The target was bacterial heat shock protein 15.

Target sequence: MAEPLTTVRVDKWLWAARMFKTRSAASSACTAGHVKISGESVKASKAVKPGDHVDVLTPGGPRQLEIVALKDRRGPASVAQTLYVDHTPPPPPKEEQIHDAKRERGAGRPTKKQLRELQKLRGW

Starting minibinder sequence: SRAAFEAIAAELYKLGYEVDFNMKEEDAFYLFLDAVEAGDAREARKHYRRIMRLLRKNGPSKKKREVMRKSREYYNLFLLVNGAQ

This is the structural model for those sequences.
Amino acid sequence: MAEPLTTVRVDKWLWAARMFKTRSAASSACTAGHVKISGESVKASKAVKPGDHVDVLTPGGPRQLEIVALKDRRGPASVAQTLYVDHTPPPPPKEEQIHDAKRERGAGRPTKKQLRELQKLRGW
Amino acid sequence: SRAAFEAIAAELYKLGYEVDFNMKEEDAFYLFLDAVEAGDAREARKHYRRIMRLLRKNGPSKKKREVMRKSREYYNLFLLVNGAQ
């Protein structure tokens, strides 16, 4: 189905959703057993559709995703975020030493405001 | 400008949907787009060089030449932003 899509291979969908940087990485994750639907590992070619729940181990950690839209191609991050609802439980809060921890806020990493100031200096 | 940057990016995503890349071309193209979106100059340069080499090597079709032209425009604008002093 060229348009509209009714199903998509899970490896293409994971790549479109930006769970993996490349299609080959998404396909390899399926082969490695890192992609599960209903508790069972699935092949890269497994067809998925809206409403399916996918458990995937990504480089950033495990994700529990509900498919809400299909694409078979990768787009910008904002589009990728529209493809799923992320049901991944947050990690348990560790005891935070708020205000007592090493304070790295803003150090070495520009905020969006600082990035705009840098752009002004560069002649944007 | 900001508007030109966004317009080129949108056109590249549209072209990416329309072009029949092989696997290596596809990987390099989207890694390039990701790197520019993230502001990662090292990765953007690496993947720009790779996609341009791959497309040039295979005697590019009309659509692939359009991808090369727009990718060059996008990368040049990216360099201007990151390289302006």

All structures and binding effects here are computed estimates that only experiments could confirm.

The first trial was Y17G, in binder helix 1, where Tyr17 lay against target Arg73 and made a backbone hydrogen bond with it. Following this mutation, the complex showed improved predicted binding, and the variant became the working design. Gly17 only grazed Arg73. Lost contacts do not explain a gain, though removing the bulky ring may have let the helix settle more comfortably.

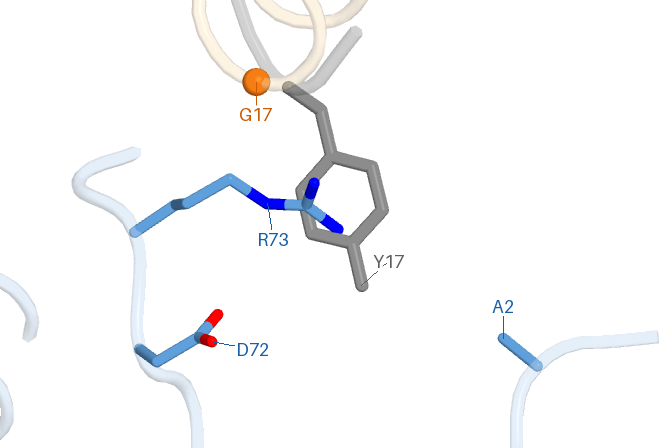
Y17G near target Asp72 and Arg73, with the old side chain gray, the new one orange and target residues blue. Dashes in these pictures mark polar contacts in a single prediction; a bond that most other predictions lack is treated as absent in the text.

Next came G17A+D27L+Y30F+E37D. Besides Gly17, this involved three residues of binder helix 2. Asp27 touched target Thr22 and hydrogen-bonded to Ser24, while Tyr30 rested on target Trp15 and Arg74. Glu37 formed a salt bridge with target Arg18, touched Pro76 and hydrogen-bonded to the Ala77 backbone. Once these mutations were introduced, the binder was predicted to be much weaker, and they were dropped. No reliable pose emerged. Losing polar groups and shortening the acid may both have mattered.

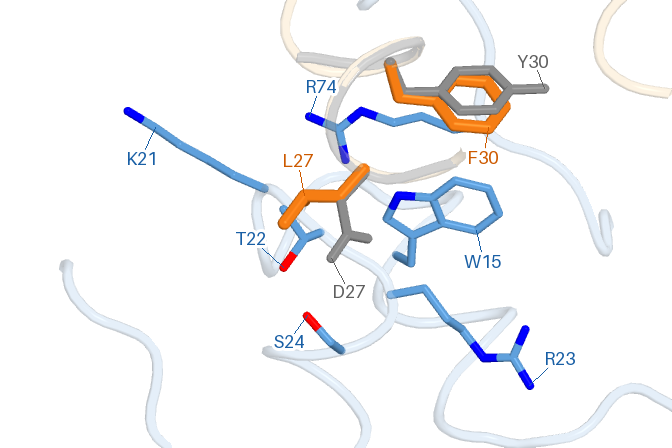
D27L+Y30F laid onto the earlier pose, near target Trp15, Thr22, Ser24 and Arg74.

G83A added a methyl group in binder helix 4, where Gly83 had no lasting target contact. Predicted affinity decreased relative to the working design, which was retained. Ala83 also stayed clear of the target, while binder Glu37 lost touch with target Pro76. Any effect was presumably indirect.

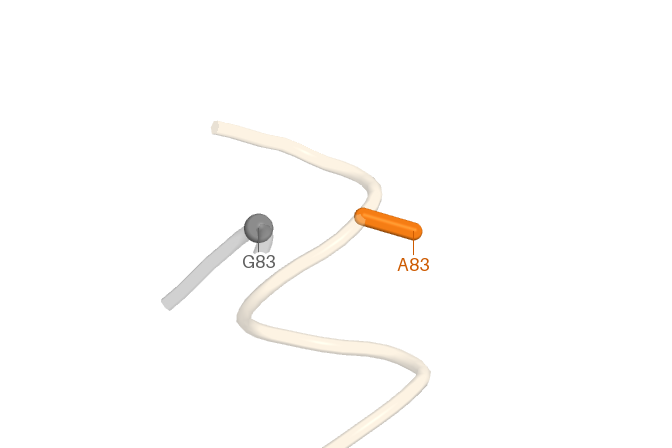
G83A, with no target residue close enough to draw.

E18S replaced binder Glu18, a helix 1 residue outside the interface. The complex showed essentially unchanged predicted binding, and the mutation was not kept. Ser18 made no stable contact either, suggesting that this charge contributed little.

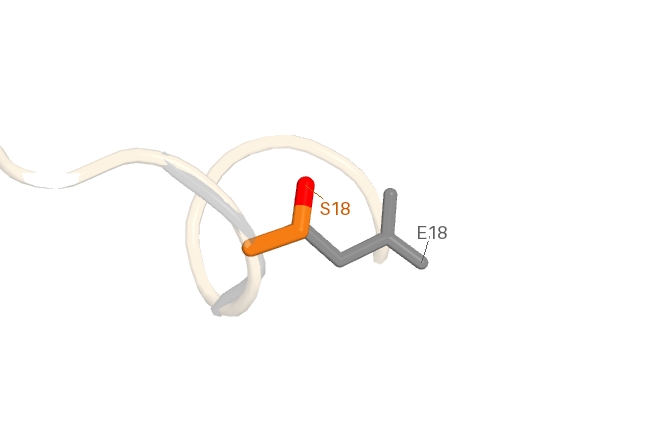
E18S with the old binder laid onto the new pose and no target residue within drawing range.

E26A shortened binder Glu26, which lay against target Trp15 from helix 2 and had paired with target Arg23 in the starting design. With alanine there, the binder became far weaker in the prediction and was set aside. Ala26 merely brushed Arg23. Binder Asp27 gained a hydrogen bond to the Arg23 backbone, but binder Glu37 lost target Pro76 and Ala77. The site probably needed both glutamate's reach and its negative charge.

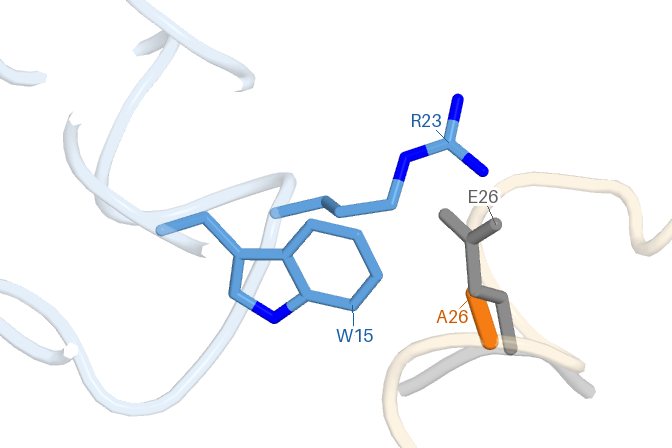
E26A beside target Trp15 and Arg23.

V19A+L33I+E37P+A38P altered a binder loop and helix 2. Of the old residues, only Glu37 engaged the target, at Arg18, Pro76 and Ala77. Computed affinity fell far below that of the working design, and the variant was discarded. It could not be placed with confidence. Proline lacks the backbone NH that a helix needs, so adjacent prolines may have distorted helix 2, on top of the lost salt bridge.

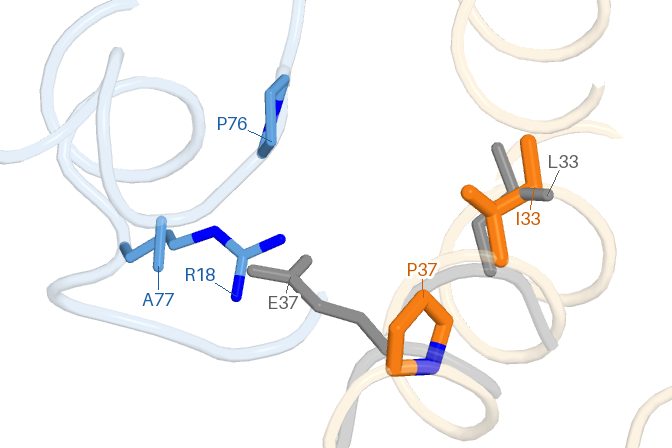
E37P+L33I laid onto the earlier pose, near target Arg18, Pro76 and Ala77.

E6K+K24G+G83A changed binder helices 1, 2 and 4 at positions without persistent target contacts. Following these mutations, predicted binding was severely impaired, and none was adopted. The pose was uncertain, and contacts offered no explanation. Gly24 may have loosened its helix, or Lys6 may have been unwelcome near a basic target.

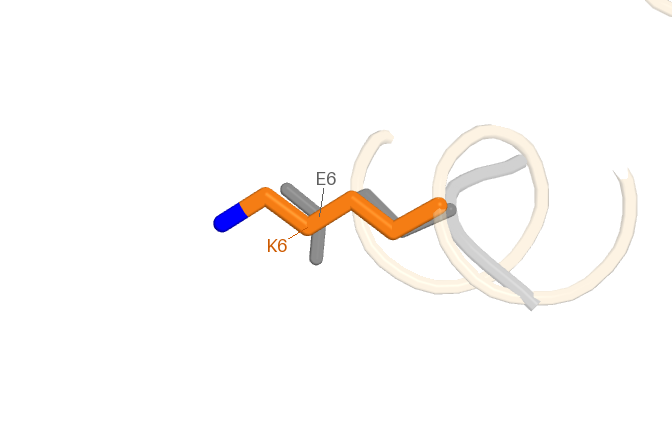
E6K laid onto the earlier pose, with no target residue near enough to show.

E37M put an uncharged side chain in place of binder Glu37, the partner of target Arg18, Pro76 and Ala77. Once it was introduced, the binder was expected to be weaker, so Glu37 stayed. Met37 only skimmed Pro76, and binder Leu31 lost target Lys21. New bonds from binder Val19 and Asp20 to target Arg73, and from binder Asp27 to the target Arg23 backbone, did not compensate. Position 37 seemed to need a side chain capable of polar bonds.

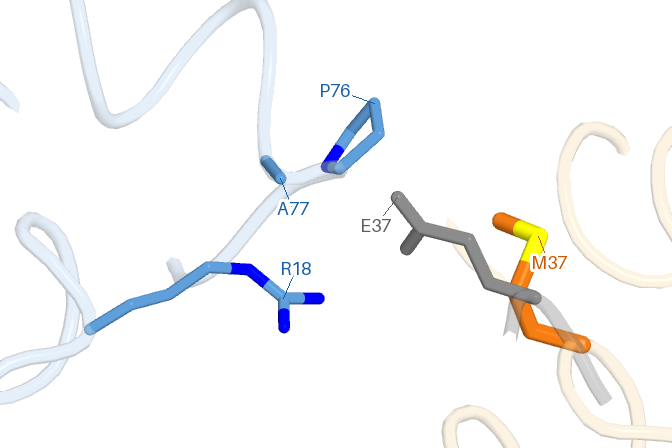
E37M near target Arg18, Pro76 and Ala77.

Y13L+Y30H+L31I+E37D began in binder helix 1, where Tyr13 covered target Arg74, Gly75 and Pro76. In helix 2, Tyr30 met target Trp15 and Arg74, Leu31 met Lys21 and Thr22, and Glu37 met Arg18, Pro76 and Ala77. The variant's predicted affinity dropped steeply, leaving the working design in place. No trustworthy pose was found. Smaller residues at both tyrosine sites plausibly left gaps, though no mutation could be singled out.

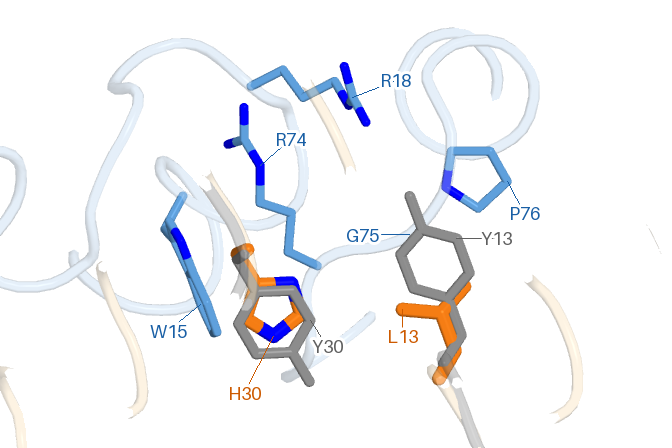
Y13L+Y30H laid onto the earlier pose, near target Trp15, Arg74, Gly75 and Pro76.

F5V+A28L+N76D replaced residues in binder helices 1, 2 and 4 that made no steady contact with the target. The resulting complex showed improved predicted binding, and this became the working design. The new residues also stayed off the target, but binder Asp27 gained a hydrogen bond to the target Arg23 backbone, while binder Leu31 lost target Lys21. Repacking within the binder or the added negative charge may have helped.

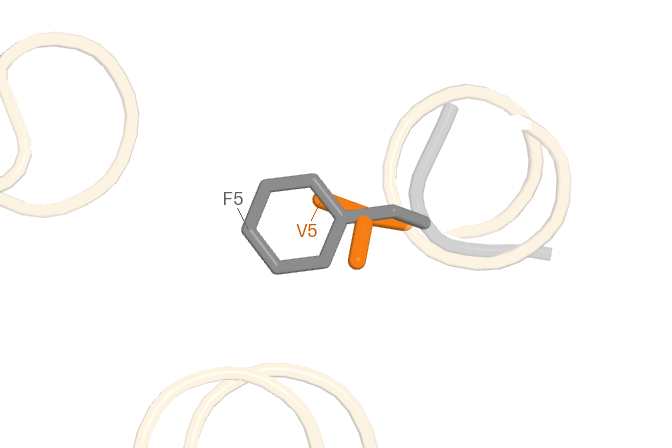
F5V, with no target residue close enough to draw.

M23E put a charge in binder helix 2, where Met23 now nestled against target Arg23 and Ser24. With this mutation the binder became much weaker in the model, so Met23 stayed. The pose changed, and Glu23 held no stable contact. Despite the nearby arginine, the site apparently preferred a flexible nonpolar side chain to an acid.

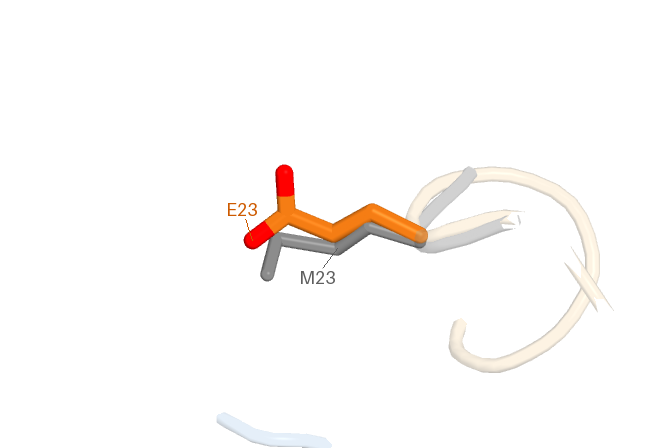
M23E with the old binder laid onto the new pose and no target residue within drawing range.

Y13V+G17A+D27E+E37R involved binder Tyr13, on target Arg74 to Pro76; Gly17, at the edge of Arg73; and Glu37, at Arg18, Pro76 and Ala77. Binder Asp27 touched target Thr22 and hydrogen-bonded to the Arg23 and Ser24 backbone and the Ser24 side chain. Predicted affinity decreased sharply, and the set was rejected. The placement was unreliable. Valine may have been too small to replace the ring, and glutamate too long for aspartate's close hydrogen bonds.

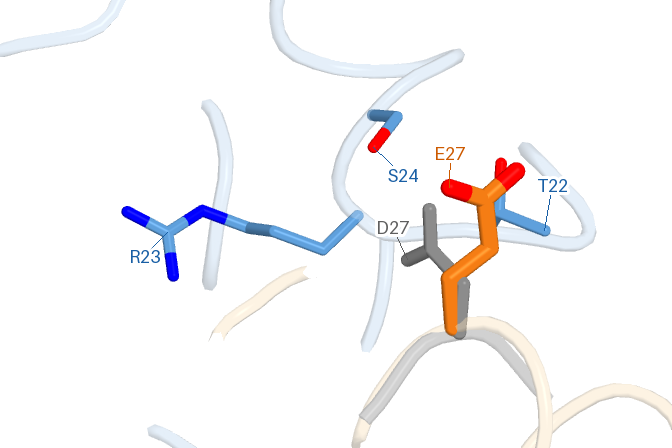
D27E laid onto the earlier pose, near target Thr22, Arg23 and Ser24.

L31Y enlarged binder Leu31, which rested on target Thr22 from helix 2. Following the mutation, modelled binding was impaired, and leucine was retained. Tyr31 still touched Thr22, but binder Asp27 lost its bond to the target Arg23 backbone. The ring may have nudged that neighbor out of position.

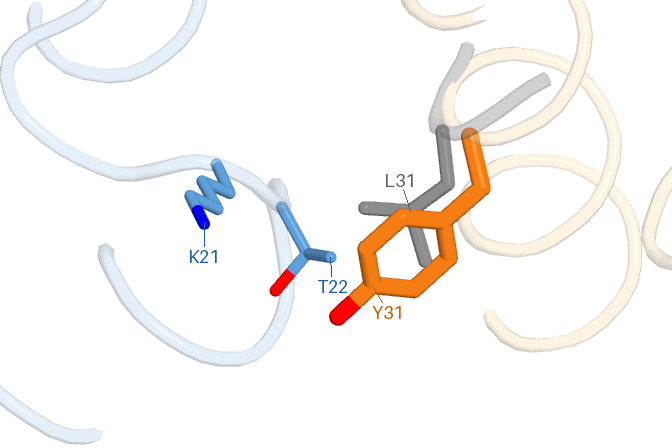
L31Y beside target Lys21 and Thr22.

Y13I+D27H+D34Q replaced binder Tyr13, on target Arg74 to Pro76, Asp27, on target Thr22 to Ser24, and Asp34, which formed salt bridges from helix 2 to target Arg18 and Arg74. Once these were introduced, the binder was predicted to be far weaker and was not kept. No credible pose remained. Removing two acids facing a basic surface was a likely cause, alongside the lost ring.

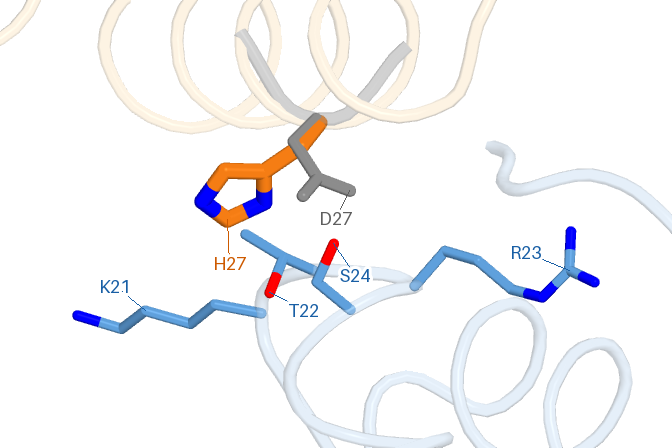
D27H laid onto the earlier pose, near target Thr22, Arg23 and Ser24.

G17D+Y30D+E37P+E66K changed binder Gly17, beside target Arg73; Tyr30, on Trp15 and Arg74; and Glu37, at Arg18, Pro76 and Ala77. Binder Glu66 in helix 4 had no regular partner. Computed affinity was far lower than that of the working design, which stood. The model could not settle on a pose. Aspartate probably could not replace the broad face of Tyr30, and proline may have bent helix 2.

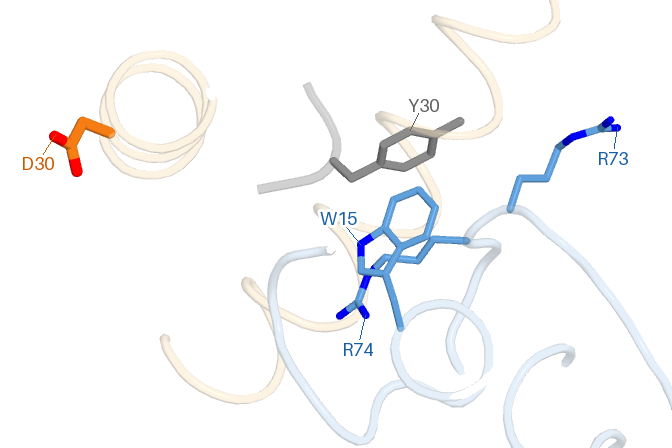
Y30D laid onto the earlier pose, near target Trp15, Arg73 and Arg74.

N22S+F29Y+E37R+G83A reversed the charge of binder Glu37, still engaged with target Arg18, Pro76 and Ala77. Binder Asn22 in a loop, Phe29 in helix 2 and Gly83 lay outside the interface. The complex showed improved predicted binding, and the variant became the working design. Despite sitting near the like charge of target Arg18, Arg37 hydrogen-bonded to the Arg74 and Gly75 backbone and lay along Gly75 and Pro76. Binder Tyr13 traded target Pro76 for contact and a backbone hydrogen bond with Arg73, and binder Asp27 settled against target Ser24. The other new residues remained off the target. Arginine's grip on the loop may have outweighed the repulsion, but no trial tested E37R alone.

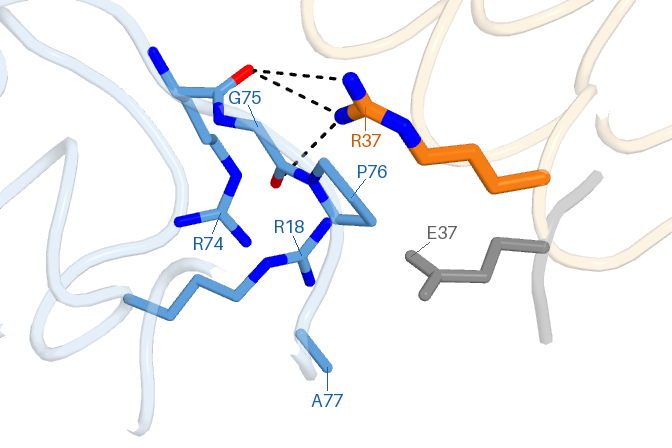
E37R near target Arg18, Arg74, Gly75 and Pro76.

E26K reversed the charge of binder Glu26, which leaned on target Trp15 and formed a salt bridge with Arg23. With lysine introduced, the binder became much weaker in the prediction, so Glu26 stayed. No dependable pose was obtained. Lysine was probably repelled by Arg23, which together with E26A suggested a need for an acid here.

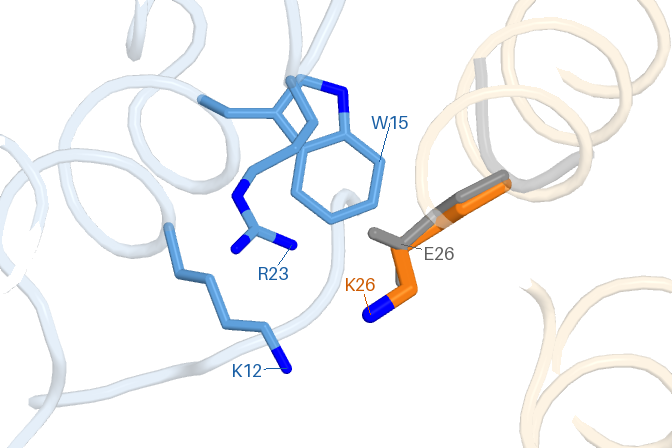
E26K laid onto the earlier pose, near target Lys12, Trp15 and Arg23.

Y13M+G17A+R37M changed binder Tyr13, on target Arg73 to Gly75; Gly17, grazing Arg73; and Arg37, on Arg74 to Pro76. Predicted affinity decreased greatly, and the mutations were dropped. Met13 reached only Pro76, Ala17 still grazed Arg73, and Met37 touched Gly75 and Pro76 without hydrogen bonds. Binder Tyr30 also lost its contact and hydrogen bond with target Arg73. Nonpolar contact alone seemed insufficient to hold this loop.

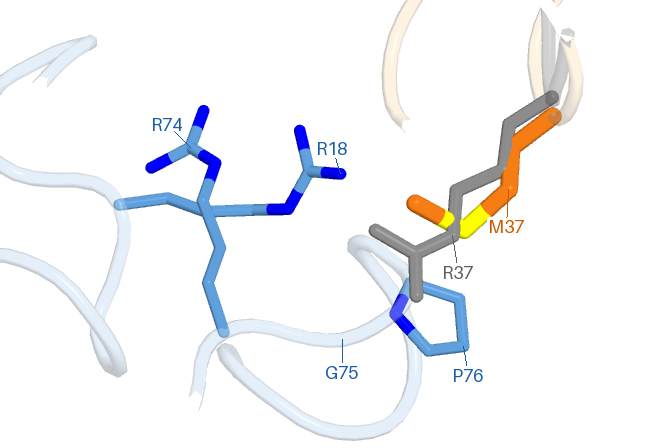
R37M near target Arg18, Arg74, Gly75 and Pro76.

The best design overall carried F5V+Y17G+N22S+A28L+F29Y+E37R+N76D+G83A. It was predicted to bind far better than the starting design, with a confidently modelled interface.

Final sequence: SRAAVEAIAAELYKLGGEVDFSMKEEDLYYLFLDAVRAGDAREARKHYRRIMRLLRKNGPSKKKREVMRKSREYYDLFLLVNAAQ

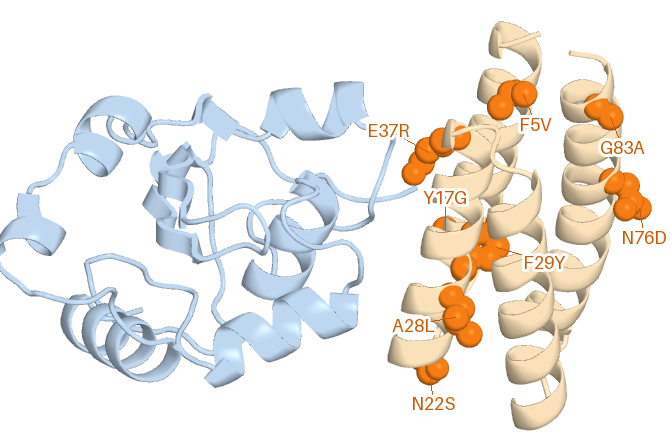
The whole final complex, with the target pale blue, the binder pale orange and side chains that differ from the start as orange spheres.

The predictions favored a binder whose helix 2 met this arginine-rich surface with well-placed acids: Glu26 at target Trp15 and Arg23, Asp27 at the target backbone around Ser24, and Asp34 between target Arg18 and Arg74. They favored nonpolar Met23 against target Arg23 and Ser24, and Leu31 rather than a larger ring against target Thr22. The target loop from Arg73 to Pro76 was best held by binder Tyr13 and Tyr30 and a long hydrogen-bonding residue at 37, glutamate or arginine, with glycine preferred to tyrosine at 17. Support for Tyr13, Asp27, Tyr30, Asp34 and Arg37 came only from contacts and combined mutations. The predictions disfavored alanine or lysine at binder position 26, glutamate at 23, methionine at 37 and, less certainly, prolines in helix 2 or smaller residues in place of Tyr13 and Tyr30.